# Recognition of RimM by a nanobody

The starting design was a nanobody set against RimM, a ribosome maturation factor from Actinomycetes. All structures and binding effects described here were predicted by computation, not measured. Residues are numbered sequentially along each chain, not by an antibody scheme.

Target: MSQVVARLGKPHGIRGEMTVEVRTDDPDERFTPGATFGTDPDIGTLTLTRARWHRDRLMLTFDEVPDRNRAEEIRNTLITVDVSETDDEDAWYIDDLVGAEVVHSGSVIGTVSAVTPGAAQDLIHVELADSGREVMIPFVEEIVPVVDLDNNRVEIDPPAGLLDM

Starting design: QVQLQESGGGLVQPGGSLRLSCAASGTISDDYFLGWYRQAPGKERELVASIYDGDITMYAESVEGRFTISRDNVKNTLYLQMNSLKPEDTAMYYCRDFFSKSWGQGTQVTVSS

Here is the predicted structure of the unmutated complex.
Amino acid sequence: MSQVVARLGKPHGIRGEMTVEVRTDDPDERFTPGATFGTDPDIGTLTLTRARWHRDRLMLTFDEVPDRNRAEEIRNTLITVDVSETDDEDAWYIDDLVGAEVVHSGSVIGTVSAVTPGAAQDLIHVELADSGREVMIPFVEEIVPVVDLDNNRVEIDPPAGLLDM
Amino acid sequence: QVQLQESGGGLVQPGGSLRLSCAASGTISDDYFLGWYRQAPGKERELVASIYDGDITMYAESVEGRFTISRDNVKNTLYLQMNSLKPEDTAMYYCRDFFSKSWGQGTQVTVSS
């Protein structure tokens, strides 16, 4: 049995480092140097050499991906692990965000209407309660500093003017 | 630390065009979130355009269809193409890096007969 743990995103720099969409509850445990991953579609096994956080994005480097050209070729590939029949890695935070209350400056201003995951479209769509307009905000720590799924809430700190766009 | 320097402002007649540039230097994130603000005399700064990595762009209603934000990743330069300029567009224009919270020095745009 294999489980998807991330989707490979856009390349970062020239040395083949890639952003990823995390699809596992414990990325620090899964993404340790030396770990190996299957792929879907099958492009072979990837061997992790480095993992680091850049803001709220996880960056991975693999032995088999030495440069940006190779990283571009495999963008959007799912990486997988074999899990025992007794393990079940659940619940991606991104999918769980839809319907959450959006708090800005201490007040609920709307709800998350959609999340557009992926290297090119990592955005939270917020439906504003007072107007019904949808606005897009980047899903990054500087803009979305608090994600509280236990209380079905996110807190946002967007730059001045962004919510009016 | 990101350092930003705007250029390309000037005096232009109504209906004219200008292209503003914002050169970035220092530590550069490949994942970027940048914008253009403007401030008319006696007014608060307002965000007029923003660009997120992957060419996601957003515009204030007052400039949509007339202004285009873009980035040249090779030159590490942010642009604002301003067409069909109106006297109401007269302002000091600033670029900003939202992640580092850095501001540029500003470049003056004046739209007058």

The nanobody lay across a largely nonpolar surface near the target's C-terminus. F33, in CDR1, packed against the target's P138, I143, P159 and L162. In CDR2, Y52 met the target's P138, I56 its L123, and M58 its M136, L162 and M165. In CDR3, F98 rested on the target's P159 and F99 on its V140 and E142. From the framework, Y37 hydrogen-bonded to the target backbone at A160, while L47 covered G161, L162 and M165.

## S50F and Y52Q

With S50F and Y52Q in CDR2, the predicted hold on the target loosened sharply. S50 had only grazed the target's L162 and M165, and Y52 had rested on P138. The variant had no reliable pose, so crowding by the new ring and loss of the old one remained equally possible causes.

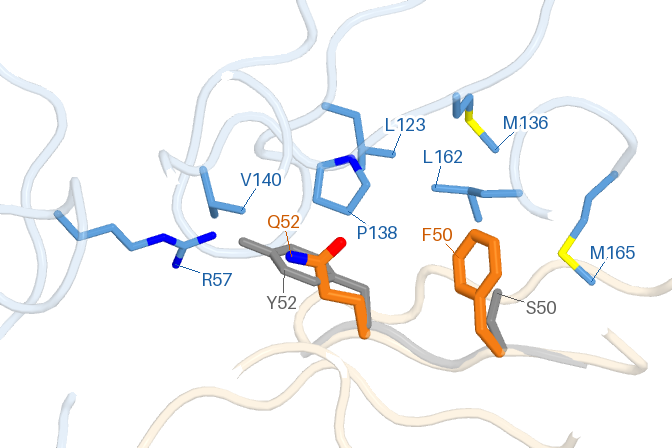
S50F and Y52Q laid onto the earlier pose near the target's P138, L162 and M165, with old side chains gray, new ones orange and target residues blue. Each close-up shows one of several predicted models, with close polar atoms joined by dashes; a bond that most other predictions lack is treated as absent in the text.

## M58Y

Our model suggested that M58Y greatly hindered recognition of the target. Methionine had lain against the target's M136, L162 and M165, whereas tyrosine gave no dependable pose. A rigid ring may have been harder to accommodate there than a flexible chain.

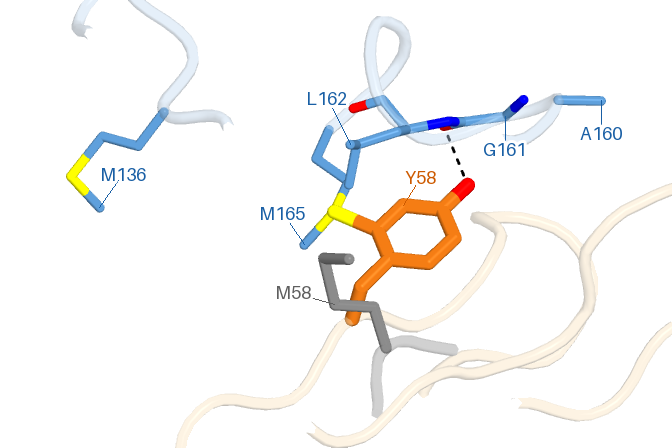
M58Y beside the target's M136, L162 and M165.

## D30N and F99W

Introducing D30N and F99W left predicted binding about the same. Position 30, in CDR1, made no lasting contact in either form. The tryptophan kept the target's V140 and exchanged E142 for P138 and I143, so a larger ring fitted without evident benefit. The starting design was retained.

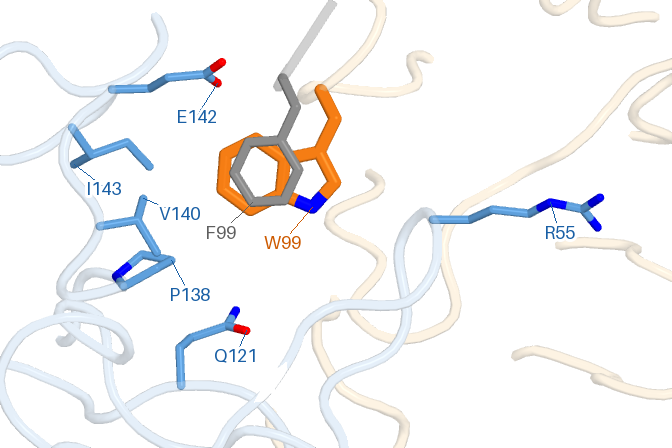
F99W among the target's P138, V140, E142 and I143.

## M58Q

With M58Q, the modelled hold on the target tightened. Glutamine still packed on the target's M136 and added a hydrogen bond to its backbone. The pose shifted, bringing the binder's I56 onto M136 and F99 onto I143, while F33 left L162. An amide can satisfy an exposed backbone group on a strand as methionine cannot, which probably contributed. This became the best design so far.

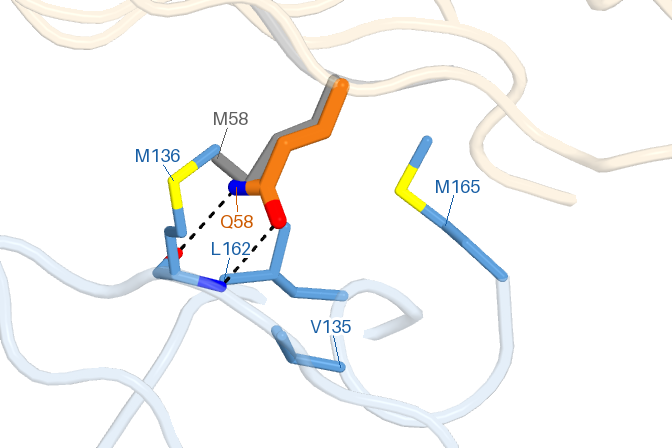
M58Q near the target's V135 and M136, with the earlier binder laid onto the new pose.

## S29Y and F98V

Our model suggested that S29Y and F98V together strongly hindered recognition. In CDR1, S29 had brushed the target's R68, and tyrosine found no steady partner. Valine still met the target's P159, though with less surface to offer than phenylalanine. The pose moved and the binder's Y37 lost its packing on A160, despite new contacts with L162 and R133. Neither edit was kept.

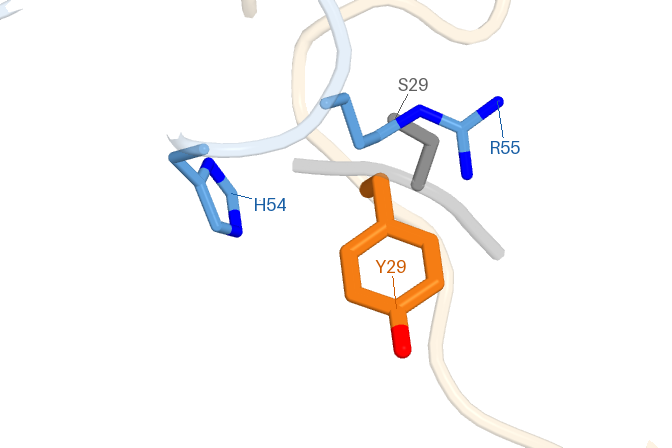
S29Y near the target's H54 and R55, with the earlier binder laid onto the new pose.

## T57V and Y59R

Introducing T57V and Y59R lowered predicted binding steeply and left the pose uncertain. These CDR2 residues had only skimmed the target's M136 and M165, respectively, so lost contacts hardly explained the result. They flanked Q58, and changing them may have disturbed its placement.

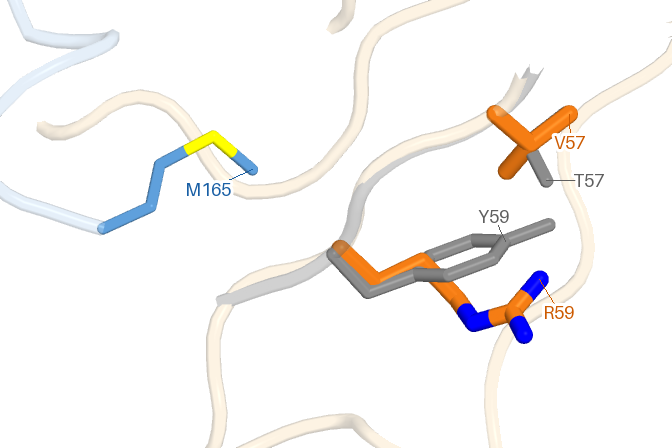
T57V and Y59R laid onto the earlier pose near the target's M165.

## F99S

With F99S, the computed hold loosened greatly, and no trustworthy pose emerged. Phenylalanine had covered the target's V140, E142 and I143. Small, polar serine presumably could not bury the nonpolar parts of this patch.

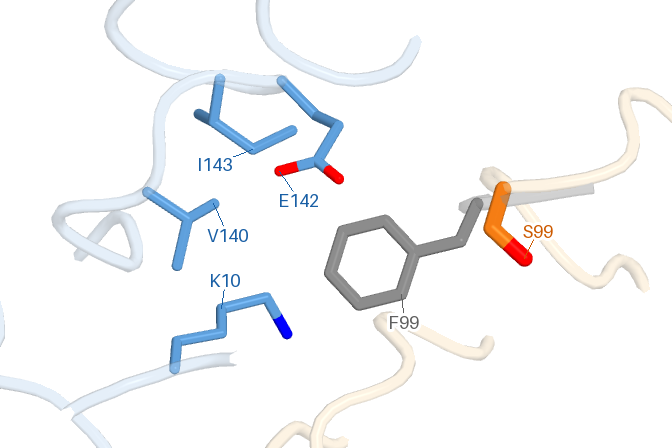
F99S laid onto the earlier pose beside the target's V140, E142 and I143.

## S50N and Y52F

Our model suggested that S50N with Y52F enhanced recognition. Asparagine, like serine, stayed at the fringe of the target's L162 and M165. Phenylalanine kept tyrosine's contacts with L123 and P138 and added M136, nonpolar surroundings that plausibly suited a ring without a hydroxyl. The binder's Y32 also reached A120, and F33 regained L162. Both edits were carried forward, their separate shares unknown.

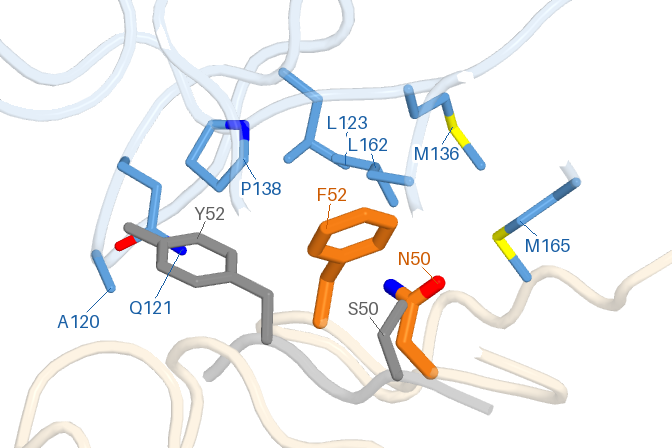
S50N and Y52F with the target's L123, M136, P138, L162 and M165.

## Y32F and Y59D

Introducing Y32F and Y59D left predicted binding essentially intact. In CDR1, Y32 had packed on the target's A120 and hydrogen-bonded through its own backbone to Q121, whereas phenylalanine merely brushed Q121. Aspartate at 59 retained a glancing contact with M165 but not R133. These contacts seemed dispensable in this pairing, and the best design so far stood.

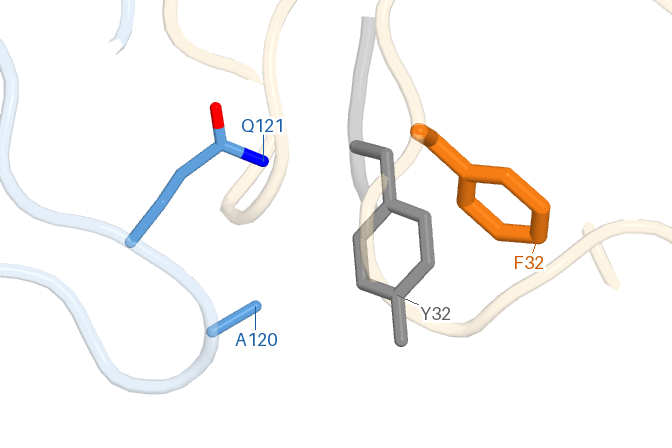
Y32F beside the target's A120 and Q121.

## N50L and Q58L

With N50L and Q58L, the predicted hold loosened markedly. Both leucines packed on the target's M165, and L58 also on M136, but the hydrogen bond to the M136 backbone disappeared. The binder's F33 and L47 lost L162, and Y32 lost A120. The added nonpolar surface apparently did not make up for these losses.

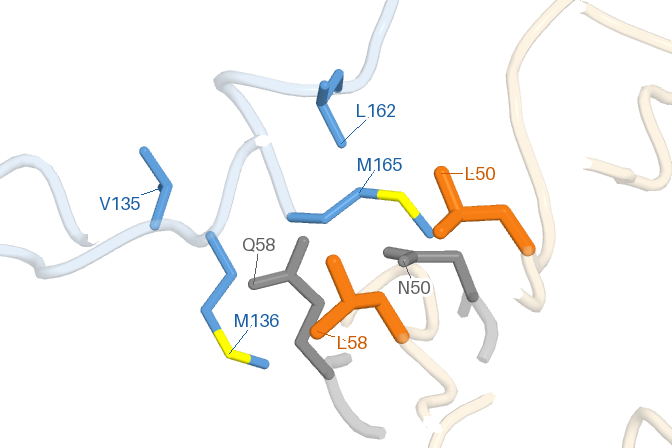
N50L and Q58L near the target's M136, L162 and M165.

## Q58M and F98Q

Our model suggested that Q58M with F98Q severely hindered recognition. The restored methionine packed on the target's L162 and M165 but gave up M136 and its hydrogen bond. Glutamine at 98 still met P159, now setting a polar group against a nonpolar ring. The pose shifted, and the binder's F52 also left M136. The result agreed with the earlier preference for Q58, though F98Q may have shared the cost.

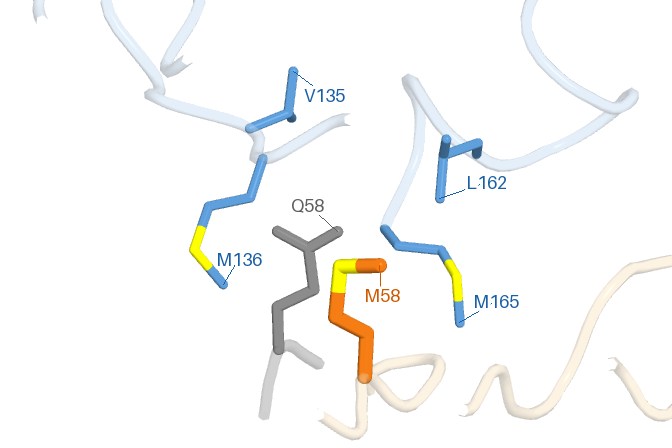
Q58M beside the target's M136, L162 and M165.

## F99M

Introducing F99M left predicted binding about level, and the edit was not kept. Phenylalanine had packed on the target's V140 and I143, while methionine only grazed E142. The contacts did not explain this tolerance, but alongside tryptophan and serine it suggested that a sizeable nonpolar side chain mattered more than a ring.

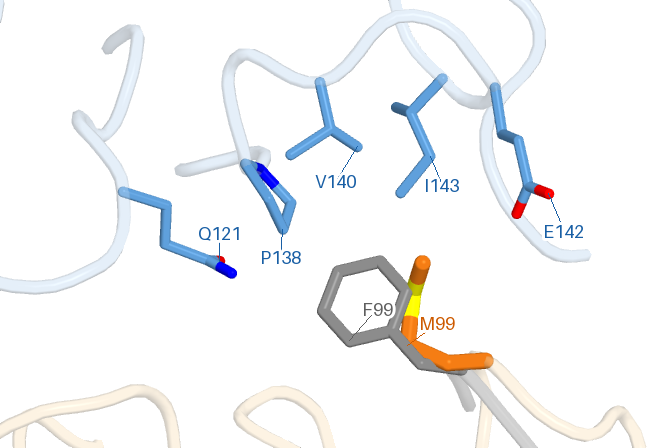
F99M near the target's V140, E142 and I143.

## Q58L

With Q58L alone, the modelled hold loosened drastically and the pose could not be established. Glutamine had packed on the target's M136 and M165 and bonded to the M136 backbone. Leucine is similar in size but branches earlier and has no polar tip, so either shape or lost hydrogen bonding could have been responsible. The penalty did not require N50L.

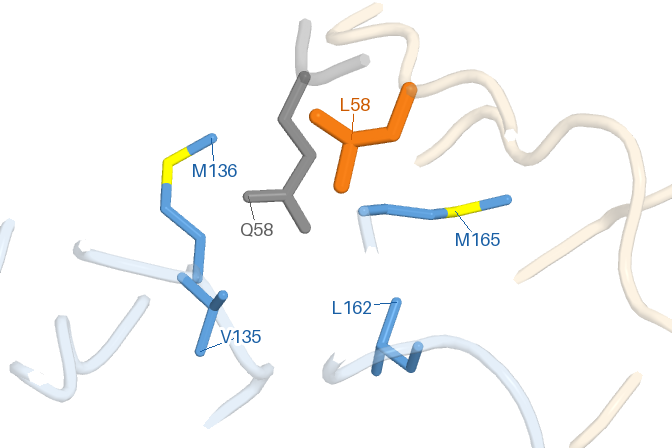
Q58L beside the target's V135, M136 and M165.

## Y32S and Q58Y

Our model suggested that Y32S with Q58Y hindered recognition. Serine lost hold of the target's A120 and Q121. Tyrosine at 58 did bond to the M136 backbone and packed on L162 and M165, while the binder's D53 gained a bond to the Q121 backbone. Tyrosine could therefore fit in this setting, but keeping the bond to M136 was not enough to make the pair competitive.

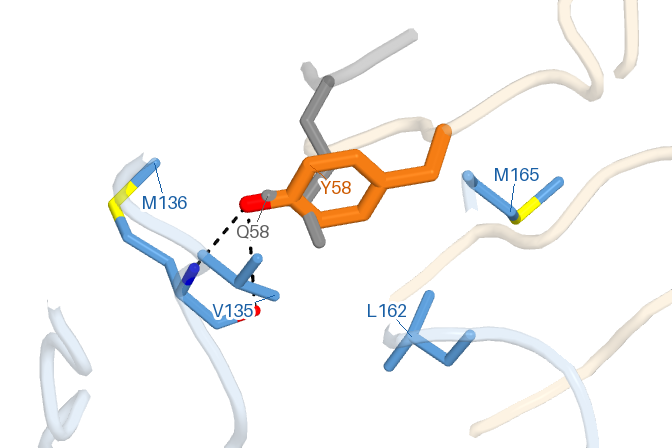
Q58Y with the target's M136, L162 and M165.

## D31S and Y32H

Introducing D31S and Y32H in CDR1 raised predicted binding. Position 31 had no steady partner before or after, and histidine repeated tyrosine's packing on the target's A120 and its backbone bond to Q121. The contacts thus offered no explanation, though removing a negative charge or shrinking the ring may have helped. Both edits entered the best design so far.

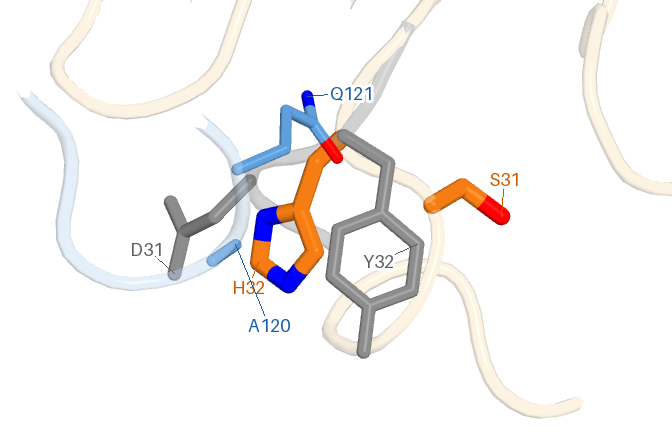
D31S and Y32H near the target's A120 and Q121.

## H32Y and I56A

With H32Y and I56A, the computed hold loosened. Tyrosine packed on the target's Q121 but lacked histidine's backbone bond and contact with A120. Isoleucine had covered L123 and M136, whereas alanine scarcely reached L123. The binder's F33 also lost P138 and I143, and Y37 its packing on A160, so the cost may have been spread across the interface.

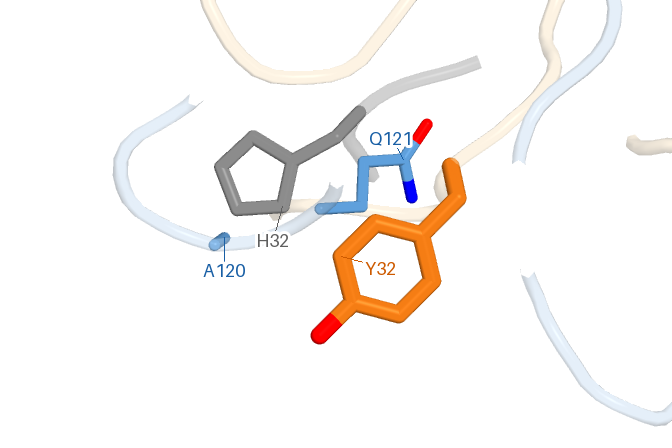
H32Y beside the target's A120 and Q121.

## I56A and F98L

Our model suggested that I56A with F98L hindered recognition. Alanine again withdrew from the target's M136 and most of L123, while leucine stayed on P159. The binder's H32 and D53 lost their contacts with A120, and F99 left P138. Trimming two nonpolar side chains may have let neighbouring residues slip.

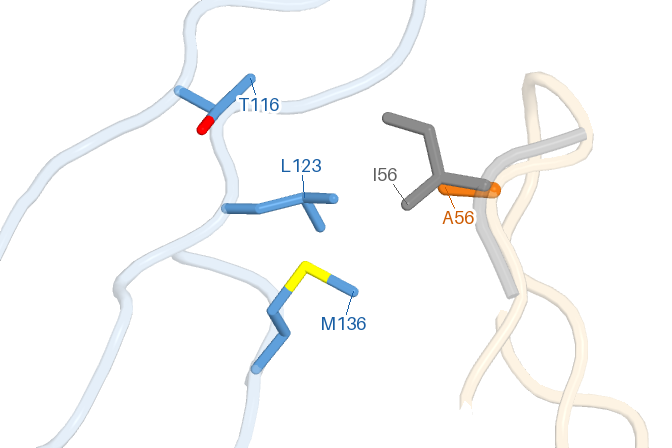
I56A near the target's T116, L123 and M136.

## I56A and R96V

Introducing I56A and R96V left predicted binding roughly unchanged. Alanine gave up the same packing on the target's L123 and M136, and the binder's H32 lost A120. Position 96, in CDR3, had no lasting target contact in either form. Either R96V compensated indirectly, or I56A cost little and its earlier partners accounted for much of those losses. Neither edit was kept.

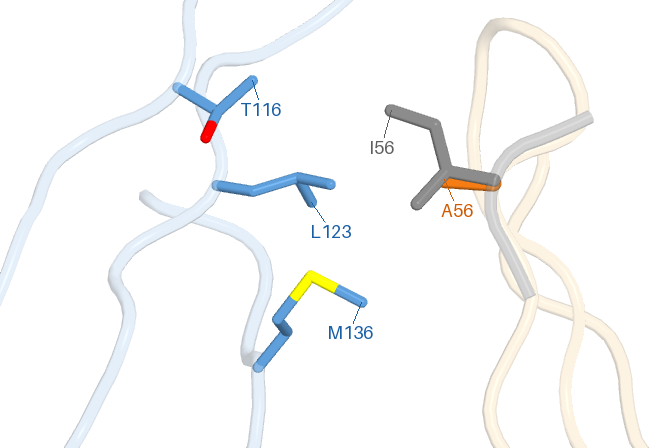
I56A with the target's T116, L123 and M136.

## The resulting design

The best design overall carried D31S, Y32H, S50N, Y52F and M58Q. It was predicted to bind far better than the start, with a confidently modelled interface.

Final design: QVQLQESGGGLVQPGGSLRLSCAASGTISDSHFLGWYRQAPGKERELVANIFDGDITQYAESVEGRFTISRDNVKNTLYLQMNSLKPEDTAMYYCRDFFSKSWGQGTQVTVSS

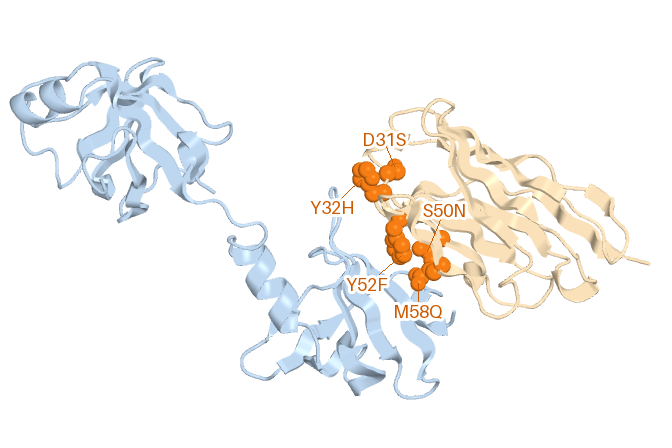
The whole final complex, with the target pale blue, the binder pale orange and side chains that differ from the start as orange spheres.

## What RimM asked of a binder

The predictions favored a nonpolar centre with hydrogen bonds to the target's backbone around it. The binder's F33, F52, F98 and F99 covered the target's L123, M136, P138, V140, I143 and P159, while L47 lay on G161, L162 and M165. Around them, Y37 bonded to the target backbone at A160, D53 at A119 and A120, Q58 at M136 and E61 at M165, and K101 formed a salt bridge with the target's E142. Of these binder positions, 33, 37, 47, 53, 61 and 101 were never varied.

The clearest preferences came from single edits. Position 58 favored glutamine, a flexible chain with a polar tip, and disfavored leucine and tyrosine. Position 99 needed nonpolar bulk, accepting phenylalanine, methionine or, in a paired edit, tryptophan, but not serine.

Paired edits gave softer guidance, favoring F52 with a small polar residue at 50, and H32 with S31. The case for I56 was mixed. Every variant with a bulky nonpolar residue at 50 or a replacement for F98 fared worse, so the predictions favored avoiding both, although neither was tested alone.